An antibody Fv against a Spo0A C-terminal domain protein

The target was a protein from Eubacteriales containing a sporulation initiation factor Spo0A C-terminal domain. Its site consisted of helical surfaces and an adjoining loop, with aromatic side chains set among charged ones.

Target sequence: MISTDINYSPAAVRRLLLNLGATPRYIGFDYVIHAINLSMENSQYLLSVTKELYPDVAKKYHTTIYSVERDIRTVITAIWKRNPGLLSQIAGYPLEKKPTVGEFIAIMREYLLYHQETEHLQCPKESSFCSRNTARL

Starting Fv sequence: VH: DVQLKQSGPGLVQPSQSLSITCTVSGFSLSDRGIHWVRQSPGKGLEWLGVIRNLGEIKYNAAFISRLTISKDNSKSQVFFKMNSLQANDTGIYYCGRARLHTKIDYWGQGTSVTVSS VL: DIQMTQTTSSLSASLGDRVTISCRASQDIRNWLNWYQQKPDGTVKLLIYYASKLHSGVPSRFSGSGSGTDYSLTISNLEQEDIATYFCQQVYSKPYTFGGGTKLEIK

Co-folded model of the target and the binder:
């Protein structure tokens, strides 16, 4: 990666989702974490969500493509109801409607790439990584 | 480290086309979008459009009929073509790297374009 | 389209001064506003995003404020390198329109 230190982790993805109002009580919580992690490793997943992303998540959790998509959508709906403004700030533009699963994962991936870049320059001096996620950007 | 280098003609005849190539280094076009902005004496800064990292293109509606933006990720190049130039299209044209979609954190050096009257 | 108005086109100030540049939107833009600095040589830099957030590497003497339709850029302790033209840009709705600019000169 061109950035000097990209140390995102499942914990960073998990914290971002918790800040947005998603919790582990949703069946899709772990599905969407894994989907985001796959897209961080290979951006081609975002071009082939139905053909590659959902099947690989479904394989890992021994479930169906339909359940993966539905249960991730349920998480996104919950986020949209609870924190639409924060989701827009994370996206970097005003969201006019609830994003699709593919759009949501793309938003999360892009934020994690750019947020880690900014955090590397500033976060170690302050407890700002999570604060920046919960503050208006 | 991050650079956006612009090429293209400086003098254009009326009704002709303008083509500018923005060649980027220090980042990948598959990760970042590129905005286009121009600056003219009569109209100041105008946002013209953006090509996003995954290939979506959005244009300013005032220019959509004569503006085409495209890219080649493997060559690290973004292409800007505007047709039917007139005198009021004279100005400096910039490409700029997107940061979280709507911020332009690095700007090219600008391409000065004069449409002879 | 959303019009962005910077009513002051030119300002003169002394080194060390505090300067405020205003920007007004024709409708509520909900803090979706950037500030840019254009140096005399044409070089452009992002200063502020989301109305008040300081871009990485920008000196802390720059700050942004406002909400709704009225926004401001403040430069405290003015330095020689701050000679530039300052532009606001709304990014609430396409097309992402700019203000007319405010040219800052040192007396």
């Amino acid at each position: 990666m061109i950035s000097t230190d990209i140390n995102y982790s499942p914990a960073a993805v998990r914290r971002l989702l918790l800040n947005l109002g998603a919790t582990p009580r949703y069946i899709g919580f772990d599905y969407v974490i894994h989907a985001i992690n796959l897209s961080m490793e290979n951006s081609q997943y975002l071009l082939s969500v139905t053909k590659e992303l959902y099947p690989d998540v479904a394989k890992k959790y021994h479930t169906t493509i339909y359940s993966v998509e539905r249960d991730i959508r349920t998480v996104i709906t919950a986020i949209w109801k609870r924190n639409p403004g924060l989701l827009s700030q994370i996206a970097g533009y005003p969201l006019e409607k609830k994003p699709t699963v593919g759009e949501f994962i793309a938003i999360m991936r892009e934020y994690l790439l750019y947020h880690q870049e900014t955090e590397h320059l500033q976060c170690p001096k302050e407890s700002s990584f999570c604060s920046r996620n919960t503050a208006r950007l | 480290d991050v650079q956006l280098k612009q090429s293209g003609p400086g003098l254009v005849q009326p009704s002709q086309s303008l083509s500018i190539t923005c060649t980027v280094s220090g980042f990948s076009l598959s990760d970042r979008g590129i905005h286009w902005v121009r600056q003219s004496p009569g109209k100041g800064l105008e946002w013209l459009g953006v090509i996003r990292n995954l290939g979506e293109i959005k244009y300013n509606a005032a220019f959509i009929s004569r503006l085409t933006i495209s890219k080649d990720n493997s060559k690290s190049q973004v292409f800007f073509k505007m047709n039917s130039l007139q005198a009021n299209d004279t100005g400096i044209y910039y490409c700029g790297r997107a940061r979280l979609h709507t911020k332009i954190d690095y700007w090219g050096q600008g391409t000065s374009v004069t449409v002879s009257s | 389209d959303i019009q962005m108005t910077q009513t002051t086109s030119s300002l003169s100030a002394s080194l060390g001064d505090r300067v405020t540049i205003s920007c007004r939107a024709s409708q509520d833009i909900r803090n979706w506003l950037n500030w840019y600095q254009q140096k005399p040589d044409g070089t452009v830099k992002l200063l502020i995003y989301y109305a008040s957030k300081l871009h990485s590497g920008v000196p802390s003497r720059f700050s942004g404020s406002g909400s709704g339709t009225d926004y401001s850029l403040t430069i405290s302790n003015l330095e020689q390198e701050d000679i530039a033209t300052y532009f606001c840009q709304q990014v609430y709705s396409k097309p992402y329109t700019f203000g007319g600019g405010t040219k800052l000169e040192i007396k």

All structures were modeled, and each statement about binding is a prediction drawn from the modeled interface, not a measurement. Antibody residues are marked HC (heavy chain) or LC (light chain) and numbered sequentially along each chain; unmarked residues belong to the target.

At the start, HC Leu100 in CDR-H3 lay against Glu110, Tyr111 and Tyr114 of one helix, which HC Asp31 and HC Arg32 also engaged. HC His101, HC Thr102, LC Trp32 and LC Tyr92 gathered around the loop from Gly92 to Pro94. Each trial modified the incumbent, the best design so far, and was compared with it.

In trial 1, the predicted affinity conferred by HC Arg32Tyr trailed that of the incumbent by a wide margin. The CDR-H1 arginine had rested against Tyr114. The variant could not be placed reliably on the target, so its contacts offered no explanation.

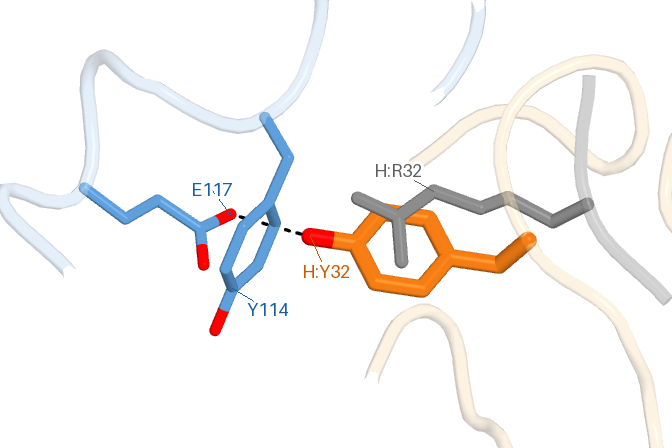
HC Arg32Tyr is shown with target Tyr114 and Glu117, the old side chain in gray, the new in orange and the target residues in blue. The close-ups each come from a single predicted structure, whose polar contacts are dashed; the discussion ignores those that don't recur across predictions.

In trial 2, according to the prediction, the HC Ser30Thr variant bound worse than the incumbent. The CDR-H1 serine had no persistent contact and threonine only grazed Ser43, which did not account for the loss.

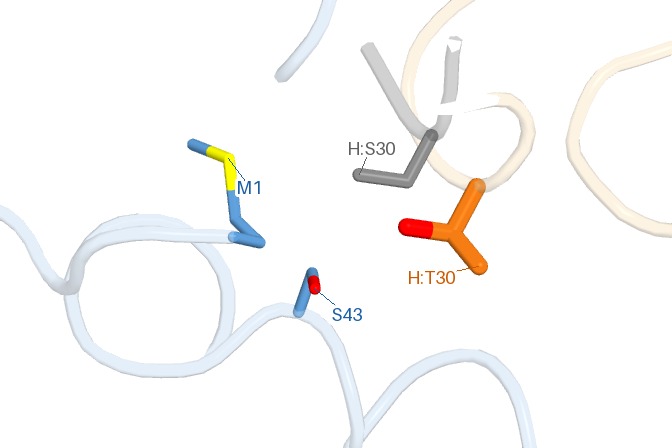
HC Ser30Thr is shown with target Met1 and Ser43.

In trial 3, predicted affinity for HC Leu100Phe/LC Trp32Ala/LC Ser56Phe fell sharply. No dependable binding arrangement emerged. The leucine had fitted against the helix and the tryptophan had covered Ser88, Gln89 and the loop, while the serine lay free. Crowding at the helix or lost loop coverage could have been responsible.

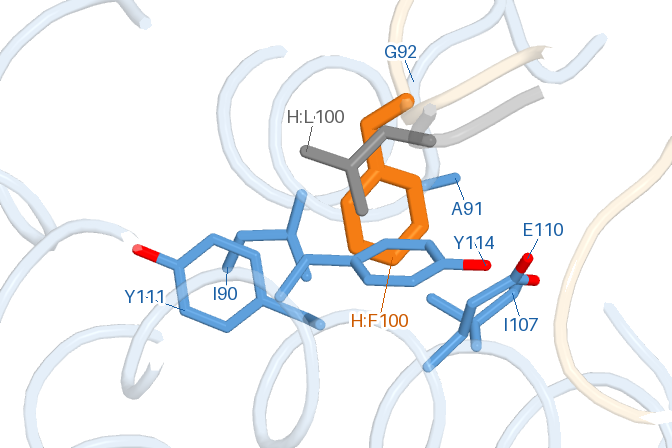
HC Leu100Phe, laid onto the earlier design's pose, is shown with target Glu110, Tyr111 and Tyr114.

In trial 4, the computed consequence of HC His101Phe was greatly weakened binding. Histidine had touched Tyr93 and hydrogen-bonded to Glu110. Phenylalanine, whose ring cannot form that bond, settled on Gly92 with a backbone-to-backbone hydrogen bond. The antibody shifted and HC Thr102 lost its own bond to Gly92, suggesting that in this background the ring disturbed the seating of CDR-H3.

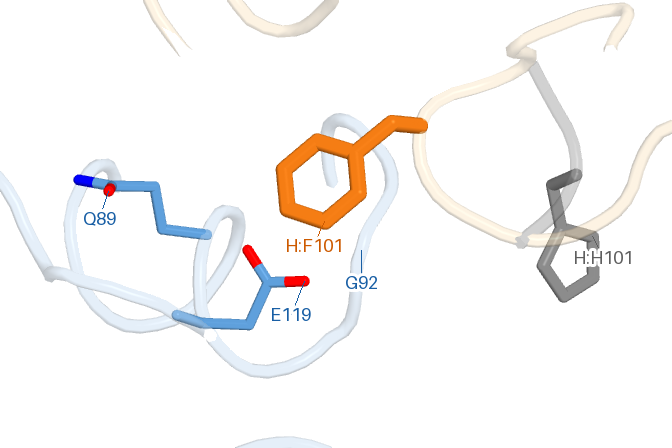
HC His101Phe is shown with target Gln89, Gly92 and Glu119, the old binder laid onto the new pose.

In trial 5, the modeled affinity conferred by HC Leu100Val/HC His101Phe/LC Tyr92Ser fell short of the incumbent's. The shorter valine left the helix for Gly92, phenylalanine met Gln89 and the Gly92 backbone, and serine in CDR-L3 retained little of tyrosine's contact with Pro94. As the antibody moved, HC Arg32 lost Tyr114 and HC Thr102 lost its bond to Gly92. These losses probably contributed.

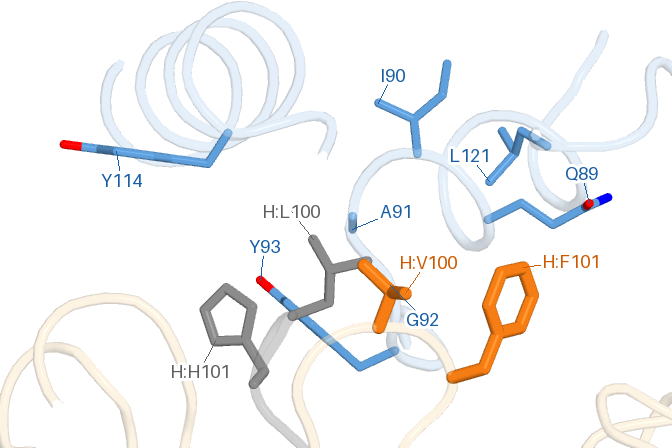
HC Leu100Val/HC His101Phe is shown with target Gln89, Gly92, Tyr93 and Tyr114.

In trial 6, the HC Gly26Pro/LC Trp32Phe variant was predicted to bind less well than the incumbent. The smaller CDR-L1 ring kept Ser88 and the loop but no longer reached Gln89. Reduced coverage was a plausible cause, although the proline, itself out of contact, might have altered CDR-H1.

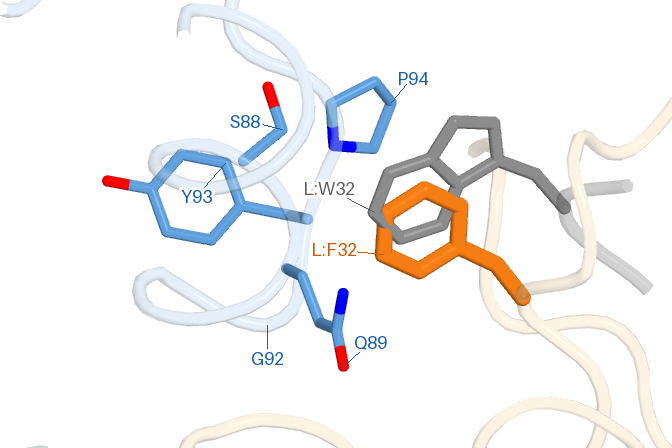
LC Trp32Phe is shown with target Ser88, Gln89, Gly92, Tyr93 and Pro94.

In trial 7, predicted affinity for LC Lys53Arg went down. The CDR-L2 lysine had brushed Gln89, whereas arginine hydrogen-bonded to the backbone of His120. That apparent gain left the decline unexplained.

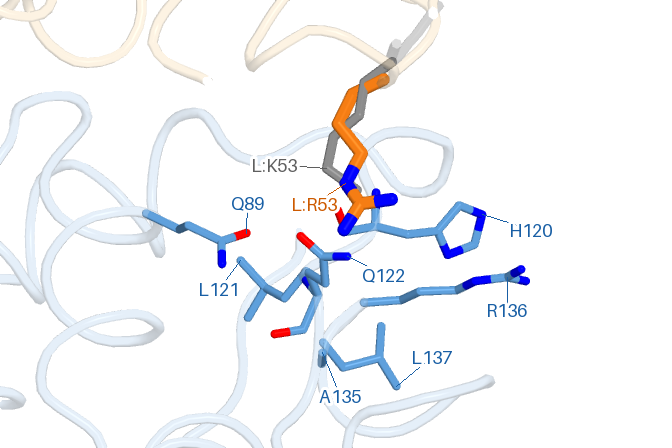
LC Lys53Arg is shown with target Gln89 and His120.

In trial 8, the expected consequence of HC Asp31Asn was strengthened binding, and the variant became the incumbent. A salt bridge from CDR-H1 to Arg109 became a hydrogen bond, the backbone bond to Tyr114 survived, and asparagine came to rest on Leu113 as the antibody shifted. A neutral amide is cheaper to desolvate than a carboxylate, which may have suited a place between a charge and a hydrophobic side chain.

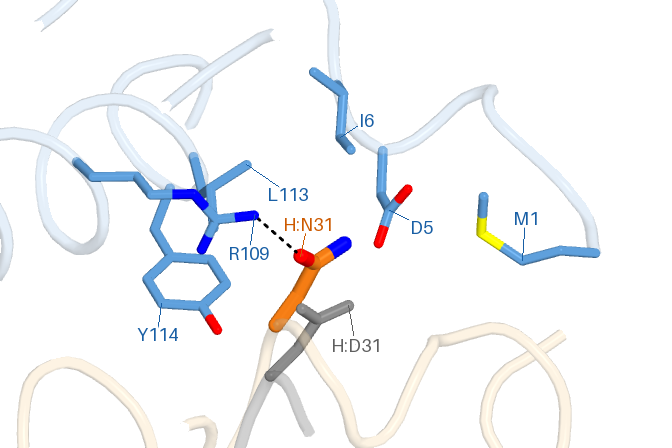
HC Asp31Asn is shown with target Arg109, Leu113 and Tyr114.

In trial 9, the computed affinity conferred by HC Arg32Tyr/HC His101Phe/LC His55Leu trailed the incumbent's. Tyrosine stayed against Tyr114 but lacked the hydrogen bond that arginine now made there, a possible cost. Phenylalanine kept Tyr93, leucine skimmed Glu119, and HC Asn31 gained packing against Tyr114.

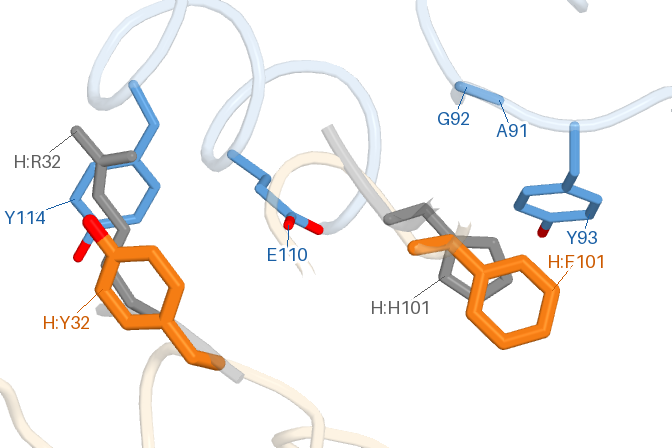
HC Arg32Tyr/HC His101Phe is shown with target Tyr93, Glu110 and Tyr114.

In trial 10, according to the prediction, HC Ser30Gly bound about as well as the incumbent and was not retained. A faint contact with Arg109 vanished and HC Arg52 gained a salt bridge to Glu110, with no evident net effect.

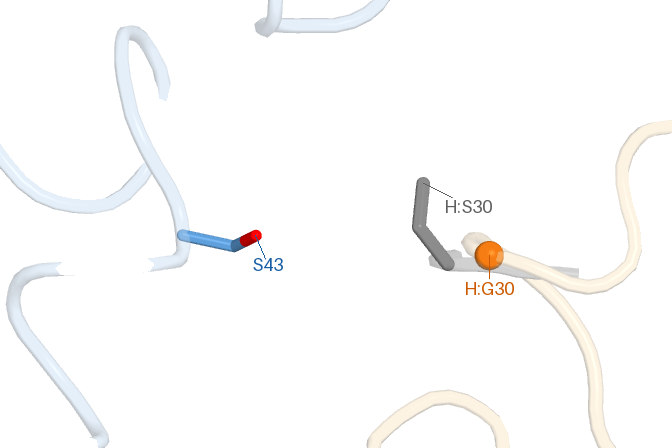
HC Ser30Gly is shown with target Ser43.

In trial 11, predicted affinity for HC Ser30Thr/HC Lys103Met/LC Tyr92Ala went up, and all three substitutions were carried forward. Threonine lightly touched Ser43 and Arg109, methionine gave up a CDR-H3 salt bridge to Glu119, and alanine surrendered most of the contact with Pro94. These thinner contacts did not explain the gain, and no single substitution could be credited.

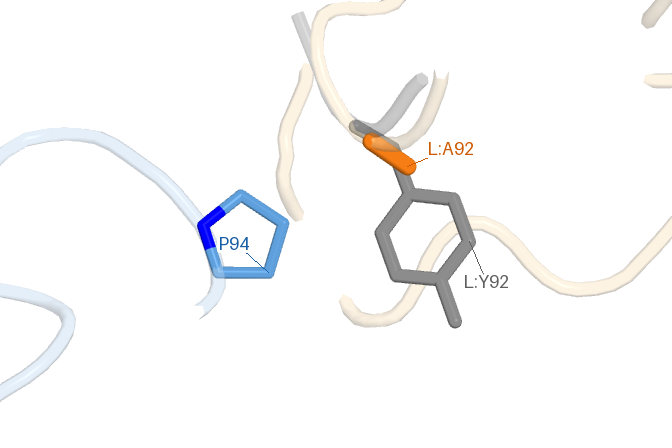
LC Tyr92Ala is shown with target Pro94.

In trial 12, the modeled consequence of HC Arg32Tyr/HC Lys58Tyr/HC His101Phe was roughly preserved binding, so the incumbent stood. HC Tyr32 exchanged a marginal contact with Tyr114 for equally marginal ones with Leu113 and Glu117, and HC Tyr58 in CDR-H2 stayed clear of the target. Phenylalanine held Tyr93 and added a backbone hydrogen bond to Glu110. In the shifted complex, HC Leu100 gained a similar bond and joined HC Met103 against Tyr114, without net benefit.

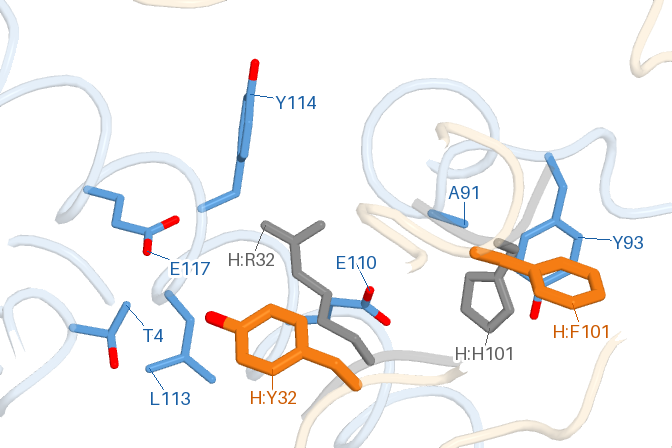
HC Arg32Tyr/HC His101Phe is shown with target Tyr93, Glu110, Leu113 and Glu117.

In trial 13, the predicted affinity conferred by HC Leu100Phe/LC Trp32Tyr/LC Tyr50Leu lay far below the incumbent's. Phenylalanine spread toward Ala91 and Gly92, keeping Tyr111 and making a backbone bond to Glu110. The antibody moved, bringing LC Arg30 onto Pro94. However, tyrosine lost Ser88 and Gly92, leucine scarcely reached Gln89, and LC Lys53 lost a hydrogen bond to that residue. The smaller light-chain side chains may have covered this surface too poorly, though their effect was not isolated.

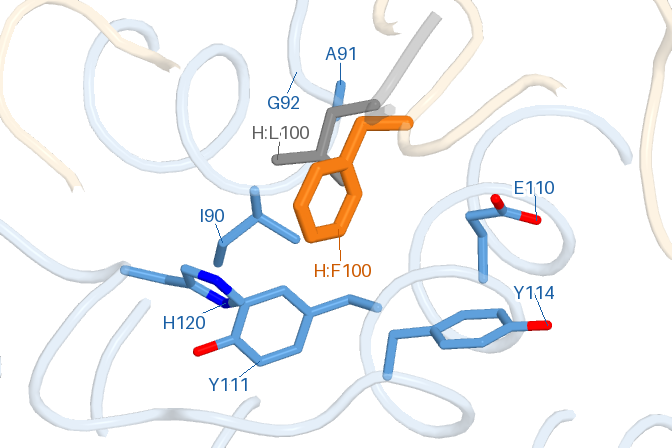
HC Leu100Phe is shown with target Ala91, Gly92, Glu110 and Tyr111.

In trial 14, the HC His101Gln/HC Thr102Met variant was computed to bind worse than the incumbent. Glutamine kept Tyr93 and hydrogen-bonded to Glu110, and HC Asn31 gained contacts with Tyr114. Methionine lay against Tyr93 but, having no hydroxyl, forfeited the bond to the Gly92 backbone, which perhaps outweighed those gains.

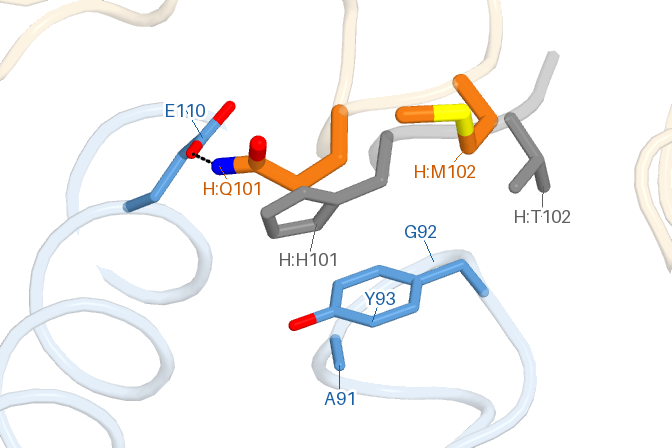
HC His101Gln/HC Thr102Met is shown with target Gly92, Tyr93 and Glu110.

In trial 15, predicted affinity for HC His101Phe/LC Ser52Asn stayed about the same, and neither substitution was kept. Phenylalanine again lay on Tyr93 with an added backbone bond to Glu110, while the CDR-L2 position remained out of contact.

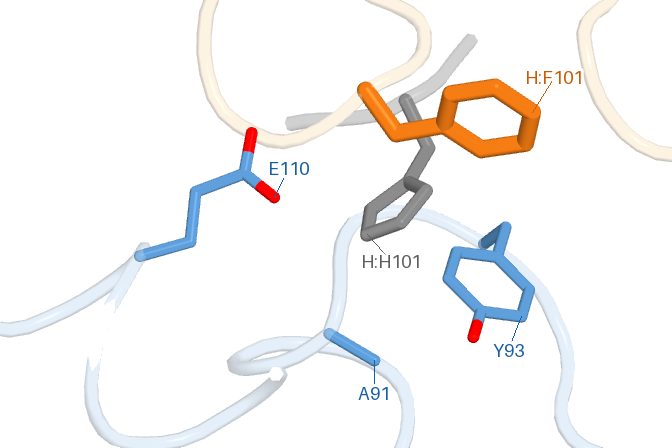
HC His101Phe is shown with target Ala91, Tyr93 and Glu110.

In trial 16, the predicted consequence of HC Lys58Tyr/HC His101Phe was strengthened binding, and both were adopted. Phenylalanine made the same contacts as in trial 15, and neither lysine nor tyrosine engaged the target, so the gain may have come from an accompanying shift of the antibody. Trial 12 differed only by also carrying HC Arg32Tyr, which implied that this substitution had cancelled the benefit.

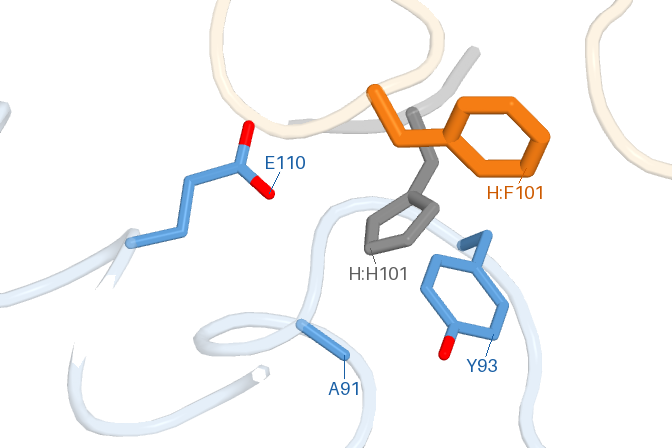
HC His101Phe is shown with target Ala91, Tyr93 and Glu110.

The best design overall thus carried HC Ser30Thr/HC Asp31Asn/HC Lys58Tyr/HC His101Phe/HC Lys103Met/LC Tyr92Ala. It was predicted to bind far better than the starting antibody, through a confidently modeled interface.

Final Fv sequence: VH: DVQLKQSGPGLVQPSQSLSITCTVSGFSLTNRGIHWVRQSPGKGLEWLGVIRNLGEIYYNAAFISRLTISKDNSKSQVFFKMNSLQANDTGIYYCGRARLFTMIDYWGQGTSVTVSS VL: DIQMTQTTSSLSASLGDRVTISCRASQDIRNWLNWYQQKPDGTVKLLIYYASKLHSGVPSRFSGSGSGTDYSLTISNLEQEDIATYFCQQVASKPYTFGGGTKLEIK

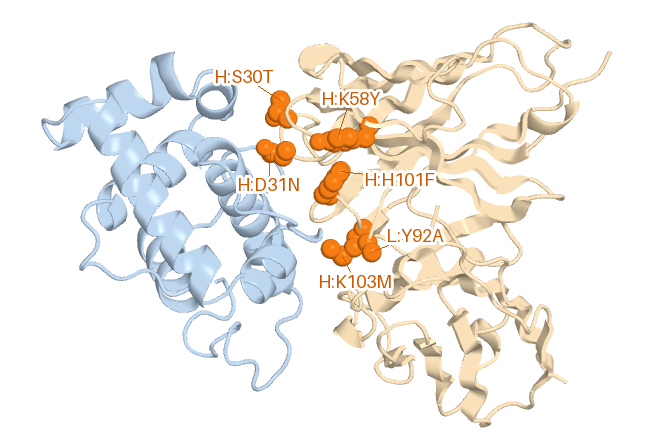
The whole final complex is shown with the target in pale blue, the binder in pale orange and the side chains that differ from the start as orange spheres.

Along the target helix, the predictions favored an aliphatic HC Leu100 against Glu110, Tyr111 and Tyr114, and a neutral amide, HC Asn31, between Arg109 and Leu113. Arginines surrounded them: HC Arg32 paired with Glu117, HC Arg52 with Glu110, and HC Arg99 lay on Tyr114. Around the loop, they favored the broad ring of LC Trp32, the hydroxyl of HC Thr102 at the Gly92 backbone, and LC Tyr50 with LC Lys53 at Gln89. HC Phe101 suited Tyr93 only in the later background, and improved the prediction only together with HC Tyr58.

The predictions disfavored tyrosine at HC 32 and arginine at LC 53. Variants that resized HC Leu100, shrank LC Trp32 or LC Tyr50, or replaced HC Thr102 also fared worse, although those changes were tested only in combination. An added hydrogen bond or salt bridge was not in itself a reliable sign of better predicted binding.